The starting design was a helical minibinder set against a DUF481 domain-containing protein from Bacteroides.

Target sequence: MRGYKGFVETGYIFDLSDYDANRFTLSTTHGYQFNNYLFVGGGLGLNCYTDADLYSVPIFASFRANFTKNKITPFADIKSGYAAGDVEGAFVTFGVGVRFALAKKMALNLKLEYAYQEYDYEYYYGSHYYYDNESINGIGIKFGFEF

Starting binder sequence: PSKELEKIIKKIDKLIEMVKEANYSDKQKKKKLNKLYEIKSEIEKSGSINEKTIQLLIKFVGILQFAPKKGDKDYLAIENVLQEIFKEIEKQAQ

In silico complex, binder last:
Amino acid sequence: MRGYKGFVETGYIFDLSDYDANRFTLSTTHGYQFNNYLFVGGGLGLNCYTDADLYSVPIFASFRANFTKNKITPFADIKSGYAAGDVEGAFVTFGVGVRFALAKKMALNLKLEYAYQEYDYEYYYGSHYYYDNESINGIGIKFGFEF
Amino acid sequence: PSKELEKIIKKIDKLIEMVKEANYSDKQKKKKLNKLYEIKSEIEKSGSINEKTIQLLIKFVGILQFAPKKGDKDYLAIENVLQEIFKEIEKQAQ
Repeated sequence: MRGYKGFVETGYIFDLSDYDANRFTLSTTHGYQFNNYLFVGGGLGLNCYTDADLYSVPIFASFRANFTKNKITPFADIKSGYAAGDVEGAFVTFGVGVRFALAKKMALNLKLEYAYQEYDYEYYYGSHYYYDNESINGIGIKFGFEF
Repeated sequence: PSKELEKIIKKIDKLIEMVKEANYSDKQKKKKLNKLYEIKSEIEKSGSINEKTIQLLIKFVGILQFAPKKGDKDYLAIENVLQEIFKEIEKQAQ
């Protein structure tokens, strides 16, 4: 199937770092399905760090590969971009999951995801400026609706 | 430890007490306290404010800023003492 495709994805990422970075995620992705297998797009979302009470907006490119064209098909995807807000930095996610076709242009997705988020922070003291960058990683479970 | 170093250690001890009393989750308190104890241990072990101590203090800033800010009073009070520590370090380096 060739043409426009959109995704709405939601889920939770469990923190594996030294930070309290567990988070609820919501995203929308829009792009082009080139064939039954390859999707390229971009989007944005919301990260709600539920324990830290912090918020960020990831902006990203998205690549997804469906491995078959069956009603139930495994897939893998990659998202890469930058998050702005309380937790700022570059990020990348790698996911694998299963796509369940509901109709010609509709499907449900269940995805297991590894997420890597840089955390850029700074500190000012008088005229002095300190800057550092830390790594936040996690494992997430995401549910998606494809249209 | 020198008299100047004791001033910094006292302020770190004050931070430890403030984190214990702050309205943070137990997990957040543990992360903050572990870093503060690491800083204090490095100072006591080395007998000076070295590059590793500064690195640890900056990492504590990252941990502090990665926390709920709804309790601005706790954050502001802790941040103010942290400012005093950096000010004292700069003063002693001159």

All structures and effects described here are computed predictions, plausible but never verified by experiment.

The binder's third helix, running through I58, V61, G62 and F66, lay across a tyrosine-rich set of target strands. Its fourth helix met the target's Y123 to Y130 stretch, while its second helix faced the target loop carrying D18, Y19 and D20. This design was the first baseline, and each mutant was built on and compared with the baseline of the time.

## Mutant 1: Q28H

Q28, on the binder's second helix, hydrogen-bonded to the backbone of target D51. With Q28H, the predicted affinity stayed about where it was. The histidine gave up that bond and rested against target D20, suggesting that one peripheral contact could replace another. The baseline was kept.

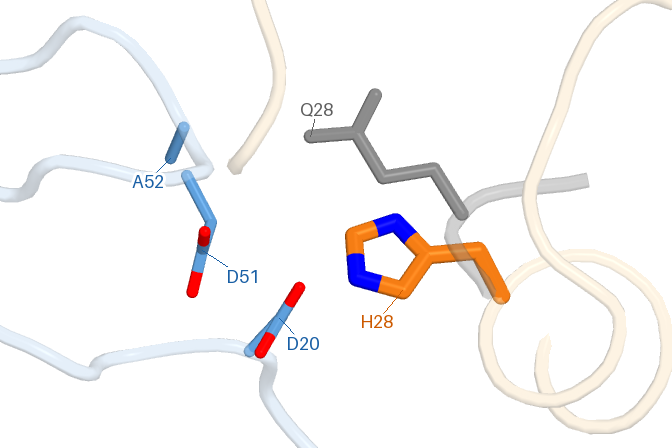
Q28H beside target D20, D51 and A52, with the old side chain gray, the new one orange and target residues blue. These views use one predicted model apiece and draw its polar contacts as dashes; the text goes by what most predictions agree on, which may be fewer bonds.

## Mutant 2: P68I, F86V and K87A

Binder P68, in a loop, touched target A52 and D53. On the fourth helix, F86 lay against target Y123, Y125 and Y130, and K87 against Y125. With these substitutions in place, predicted binding fell. I68 and A87 made no lasting contact, and V86 reached only target Y125. Lost aromatic packing was a plausible cause, but no single substitution could be blamed. None was kept.

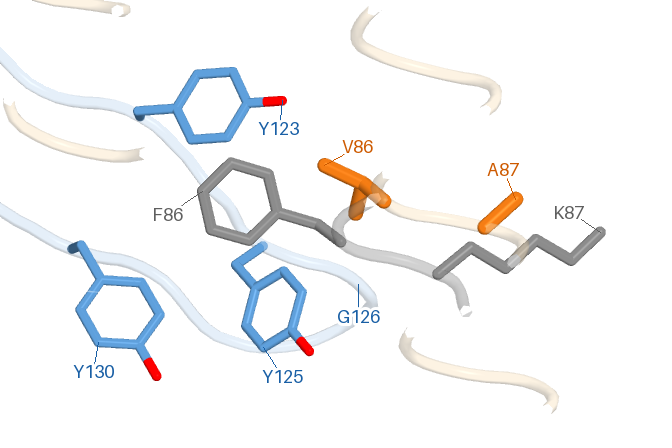
F86V and K87A with target Y123, Y125, G126 and Y130.

## Mutant 3: K87F

This mutant changed only binder K87, which leaned on target Y125. The modelled hold on the target became neither appreciably tighter nor looser. Phenylalanine met the same tyrosine, apparently offering little beyond what lysine's long hydrocarbon stem supplied. K87 stayed.

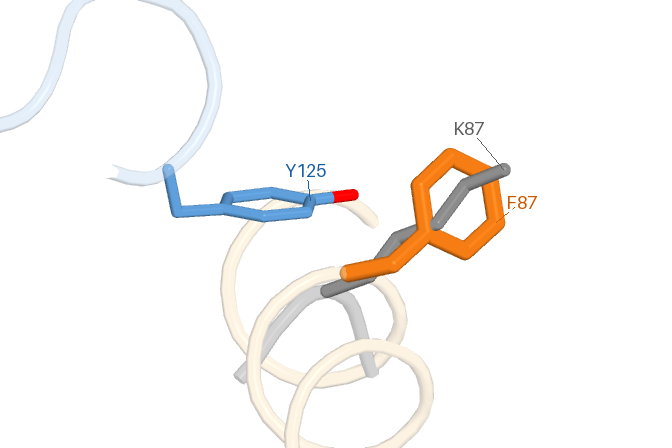
K87F next to target Y125.

## Mutant 4: F66I

Binder F66, on the third helix, sat among target Y19, D20, A21, Y49, A52, L54, V87, Y119 and I136. The F66I variant was predicted to bind less strongly. Isoleucine retained only target Y19 and Y119. Though hydrophobic, this shorter, branched side chain probably could not fill the pocket as a flat ring did. It was discarded.

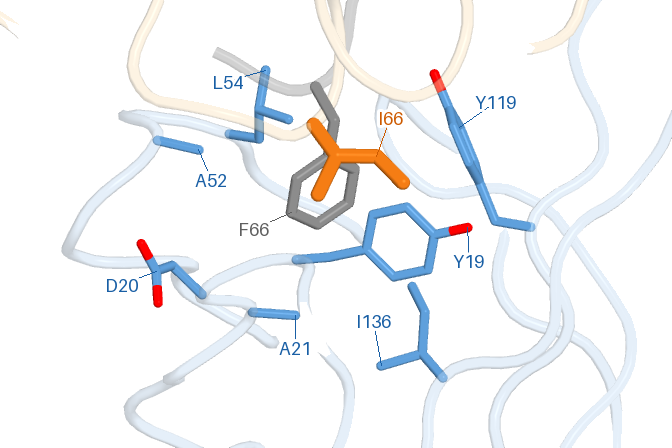
F66I among target Y19, D20, A21, A52, L54, Y119 and I136.

## Mutant 5: F66S

Serine replaced the same binder phenylalanine in its largely hydrophobic pocket. The computed verdict on F66S was greatly reduced binding. The binder could no longer be placed reliably, so new contacts could not be assigned. A small polar side chain presumably left the pocket unfilled, sacrificing even the partial packing of isoleucine. F66 remained.

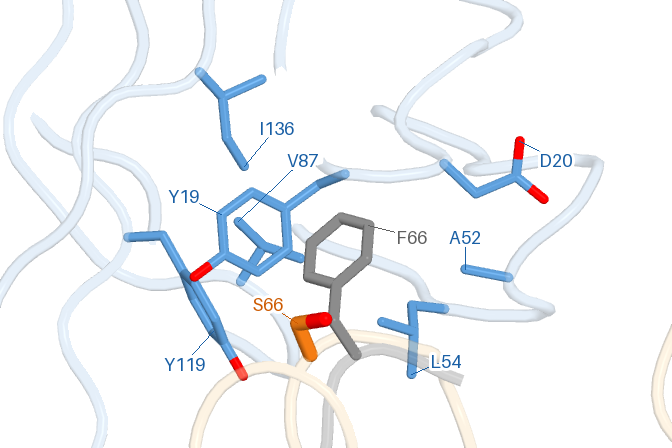
F66S, laid onto the earlier design's pose, with target Y19, D20, A52, L54, V87, Y119 and I136.

## Mutant 6: K27E

Binder K27, on the second helix, lay against target D20 and formed a salt bridge with it. For predicted binding, K27E was roughly neutral. Glutamate only grazed the aspartate. Since even charge reversal was tolerated, the bridge probably contributed little, as is common for ion pairs exposed to water. The baseline did not change.

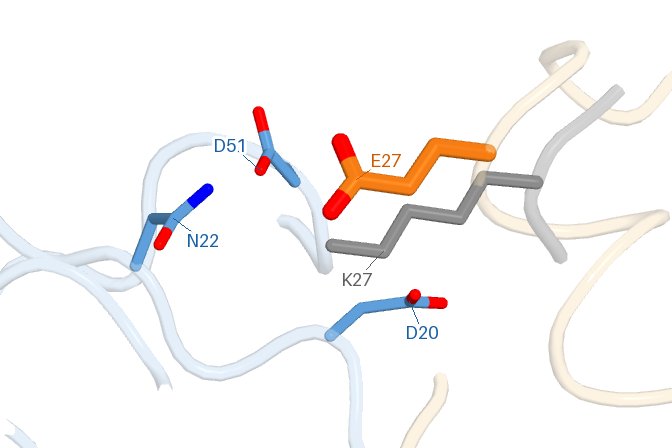
K27E near target D20, N22 and D51.

## Mutant 7: V61A, F66S and F86L

Binder V61 touched target Y123, F66 occupied the pocket, and F86 met target Y123, Y125 and Y130. With these substitutions, the predicted affinity fell sharply, and no dependable binding arrangement emerged. F66S alone had already caused a large loss, so this mutant said little about its companions. All were dropped.

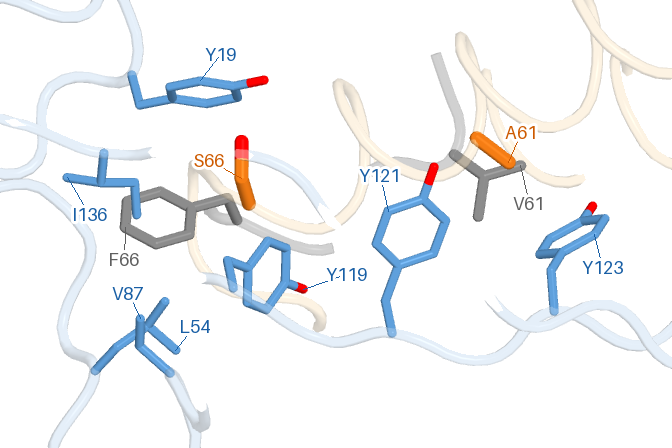
F66S and V61A with target Y19, L54, V87, Y119, Y121, Y123 and I136.

## Mutant 8: F66L

Leucine replaced binder F66 in the pocket bordered by target Y19, L54 and Y119. With F66L in place, modelled binding fell, and the binder's position was uncertain. Together with isoleucine and serine, this suggested that the pocket needed the breadth of an aromatic ring as well as hydrophobicity. Phenylalanine was retained.

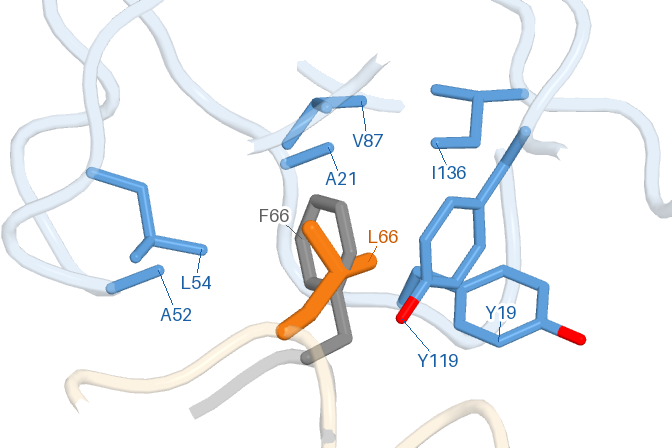
F66L among target Y19, A21, A52, L54, V87, Y119 and I136.

## Mutant 9: G62N

Binder G62, on the third helix, hydrogen-bonded through its backbone to target Y119. The change to asparagine loosened the predicted hold. No trustworthy placement was obtained, leaving no contacts to explain the loss. Possibly the polar amide shed water among the target's tyrosines without finding compensating hydrogen bonds. The substitution was dropped.

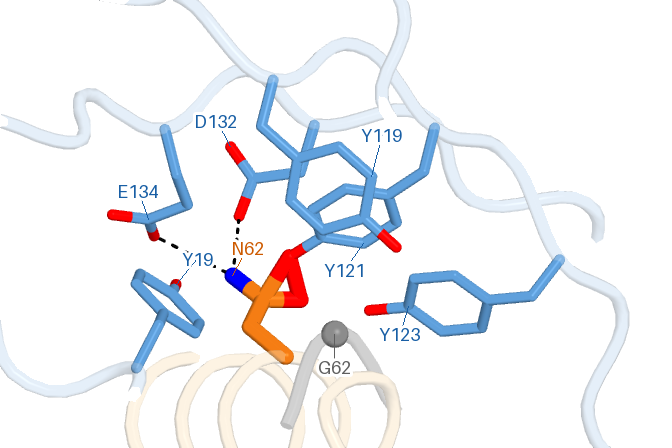
G62N with target Y19, Y119, Y121, Y123, D132 and E134.

## Mutant 10: K59M

Binder K59, also on the third helix, formed salt bridges with target D132 and E134. The K59M variant was expected to bind less strongly. Methionine merely brushed target Y121, and new packing by binder V61, E79 and L82 on target Y125 did not compensate. The acidic patch probably favored a positive partner. K59 was kept.

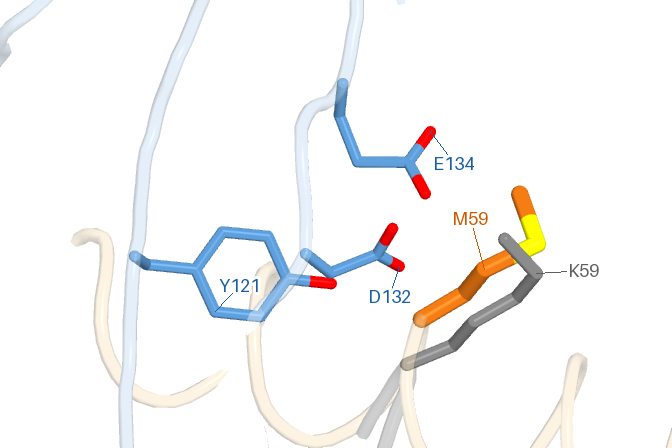
K59M near target Y121, D132 and E134.

## Mutant 11: E79A

Binder E79, on the fourth helix, made only glancing contact with target Y123. The computed verdict on E79A was essentially unchanged binding. Alanine had no persistent target contact, but there had apparently been little to lose. The baseline stood.

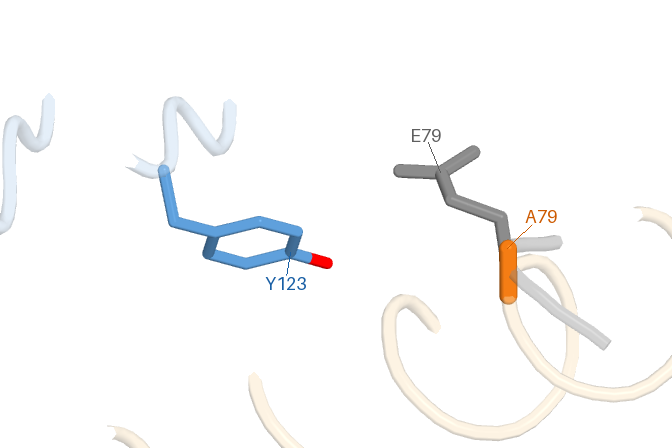
E79A near target Y123.

## Mutant 12: K31L

Binder K31, on the second helix, rested on target D18 and Y19. As far as predicted binding went, K31L was about neutral. Leucine kept only the contact with target D18, suggesting that lysine's charge and extra reach mattered little here. The substitution was not adopted.

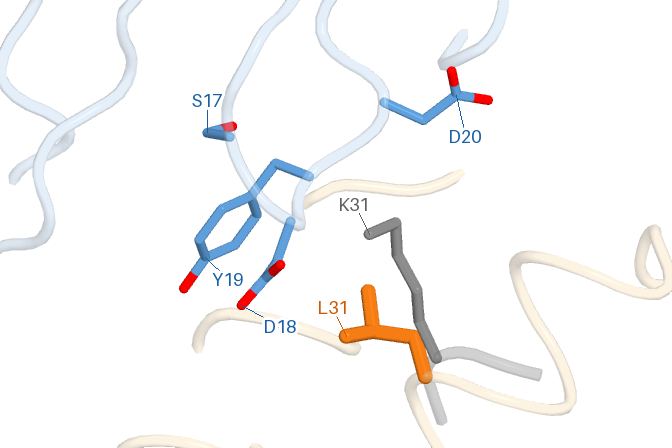
K31L beside target S17, D18, Y19 and D20.

## Mutant 13: G62I

Isoleucine replaced binder G62, whose backbone bonded to target Y119. With G62I, the predicted affinity rose. The new side chain nestled against target Y19, Y119, Y121, Y123 and E134, although backbone hydrogen bonds involving binder residues 58, 62 and 65 were lost. Glycine had probably left a gap among the rings, better suited to a nonpolar side chain than to asparagine. This mutant became the baseline.

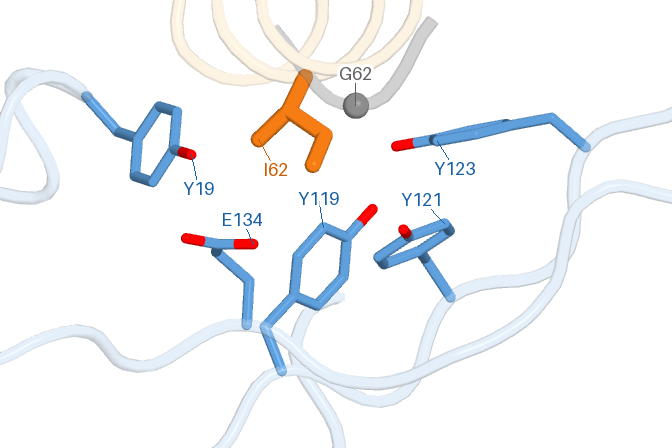
G62I among target Y19, Y119, Y121, Y123 and E134.

## Mutant 14: Q65Y

In the new baseline, binder Q65 on the third helix lay against target Y123. With Q65Y in place, predicted binding rose. Tyrosine reached target L54, D86 and Y119 and hydrogen-bonded to the backbone of D86. Its ring probably extended the hydrophobic cluster around binder F66, while its hydroxyl suited the polar rim. Q65Y joined G62I in the baseline.

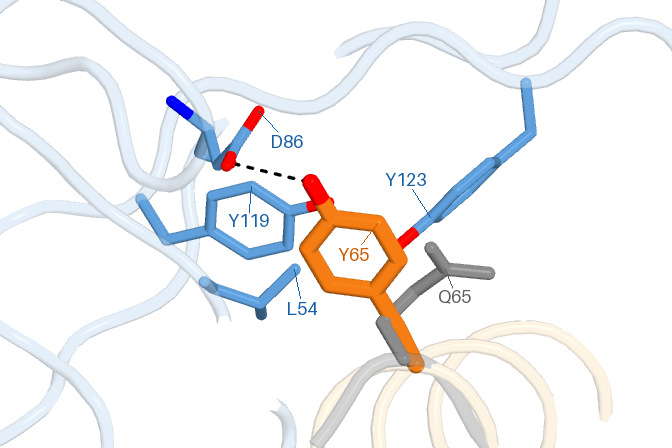
Q65Y with target L54, D86, Y119 and Y123.

## Mutant 15: K31M, A67G and P68S

Binder K31 now touched target D18 and D20, with a hydrogen bond to the D18 backbone and a salt bridge to D20. Binder A67 and P68, where the third helix ended, skimmed target D51 and A52. The combined change tightened the modelled hold.

M31 settled on target Y19 and D20. G67 and S68 remained marginal, but neighboring K69 gained packing on target A52 and a hydrogen bond to the T50 backbone. A more flexible turn or the methionine packing may have helped, though their contributions could not be separated. All three substitutions entered the baseline.

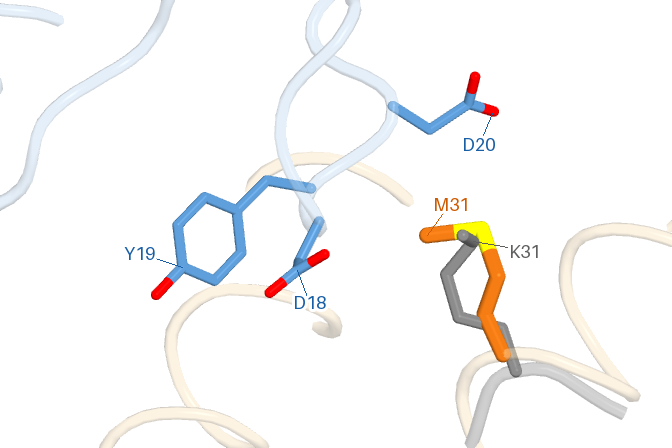
K31M beside target D18, Y19 and D20.

## Mutant 16: V61A

Binder V61, on the third helix, now touched both target Y123 and Y125. The V61A variant was predicted to bind less strongly. Alanine kept only Y123, while binder I62 lost its contact with target Y123 and binder E79 lost target Y125. Valine's bulk probably supported the surrounding packing, so it was retained.

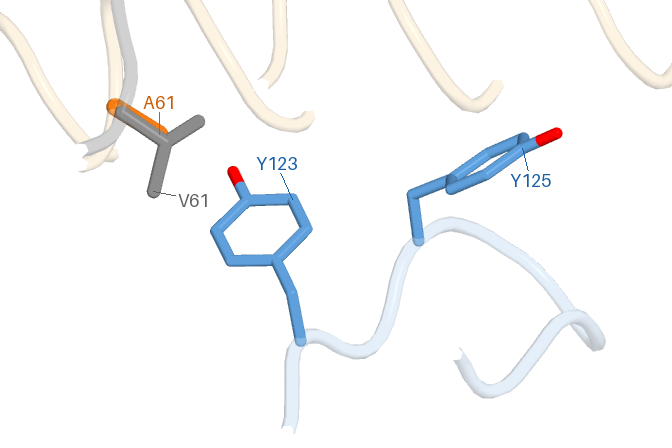
V61A with target Y123 and Y125.

## The final design

The best design was mutant 15, carrying K31M, G62I, Q65Y, A67G and P68S. It was predicted to bind far better than the starting design, with a confidently modelled interface.

Final binder sequence: PSKELEKIIKKIDKLIEMVKEANYSDKQKKMKLNKLYEIKSEIEKSGSINEKTIQLLIKFVIILYFGSKKGDKDYLAIENVLQEIFKEIEKQAQ

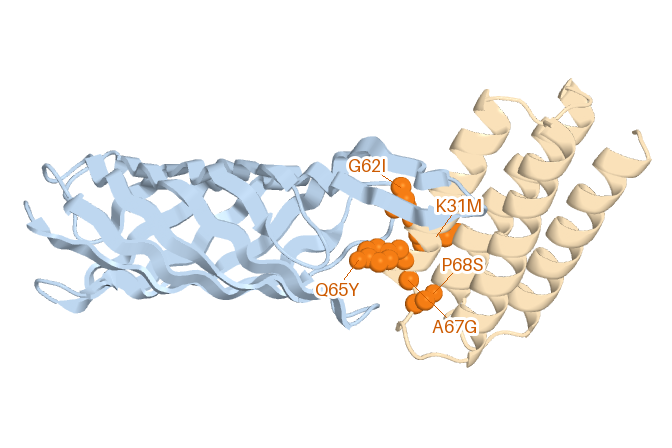
The whole final complex, with the target pale blue, the binder pale orange and side chains differing from the start as orange spheres.

## What this target wants

The predictions favored a binder whose third helix filled the spaces among the target's tyrosines. They called for phenylalanine at binder position 66, in the pocket formed by target Y19, Y49, L54, V87, Y119 and I136, and a nonpolar isoleucine at 62. Tyrosine at 65 added packing and a bond to the target's D86 backbone. Valine at 61 covered target Y123 and Y125, and a positive lysine at 59 paired with target E134.

Around this core, binder I58 and F86 met target Y130, and K69 reached the target's T50 to D53 segment, though none was varied alone. Methionine at 31 and the glycine and serine at 67 and 68 were supported only as a group. Binder positions 27, 28, 79 and 87 tolerated the single substitutions tried. The predictions argued against aliphatic or small polar residues at 66, asparagine at 62, trimming 61 to alanine, and removing the charge at 59.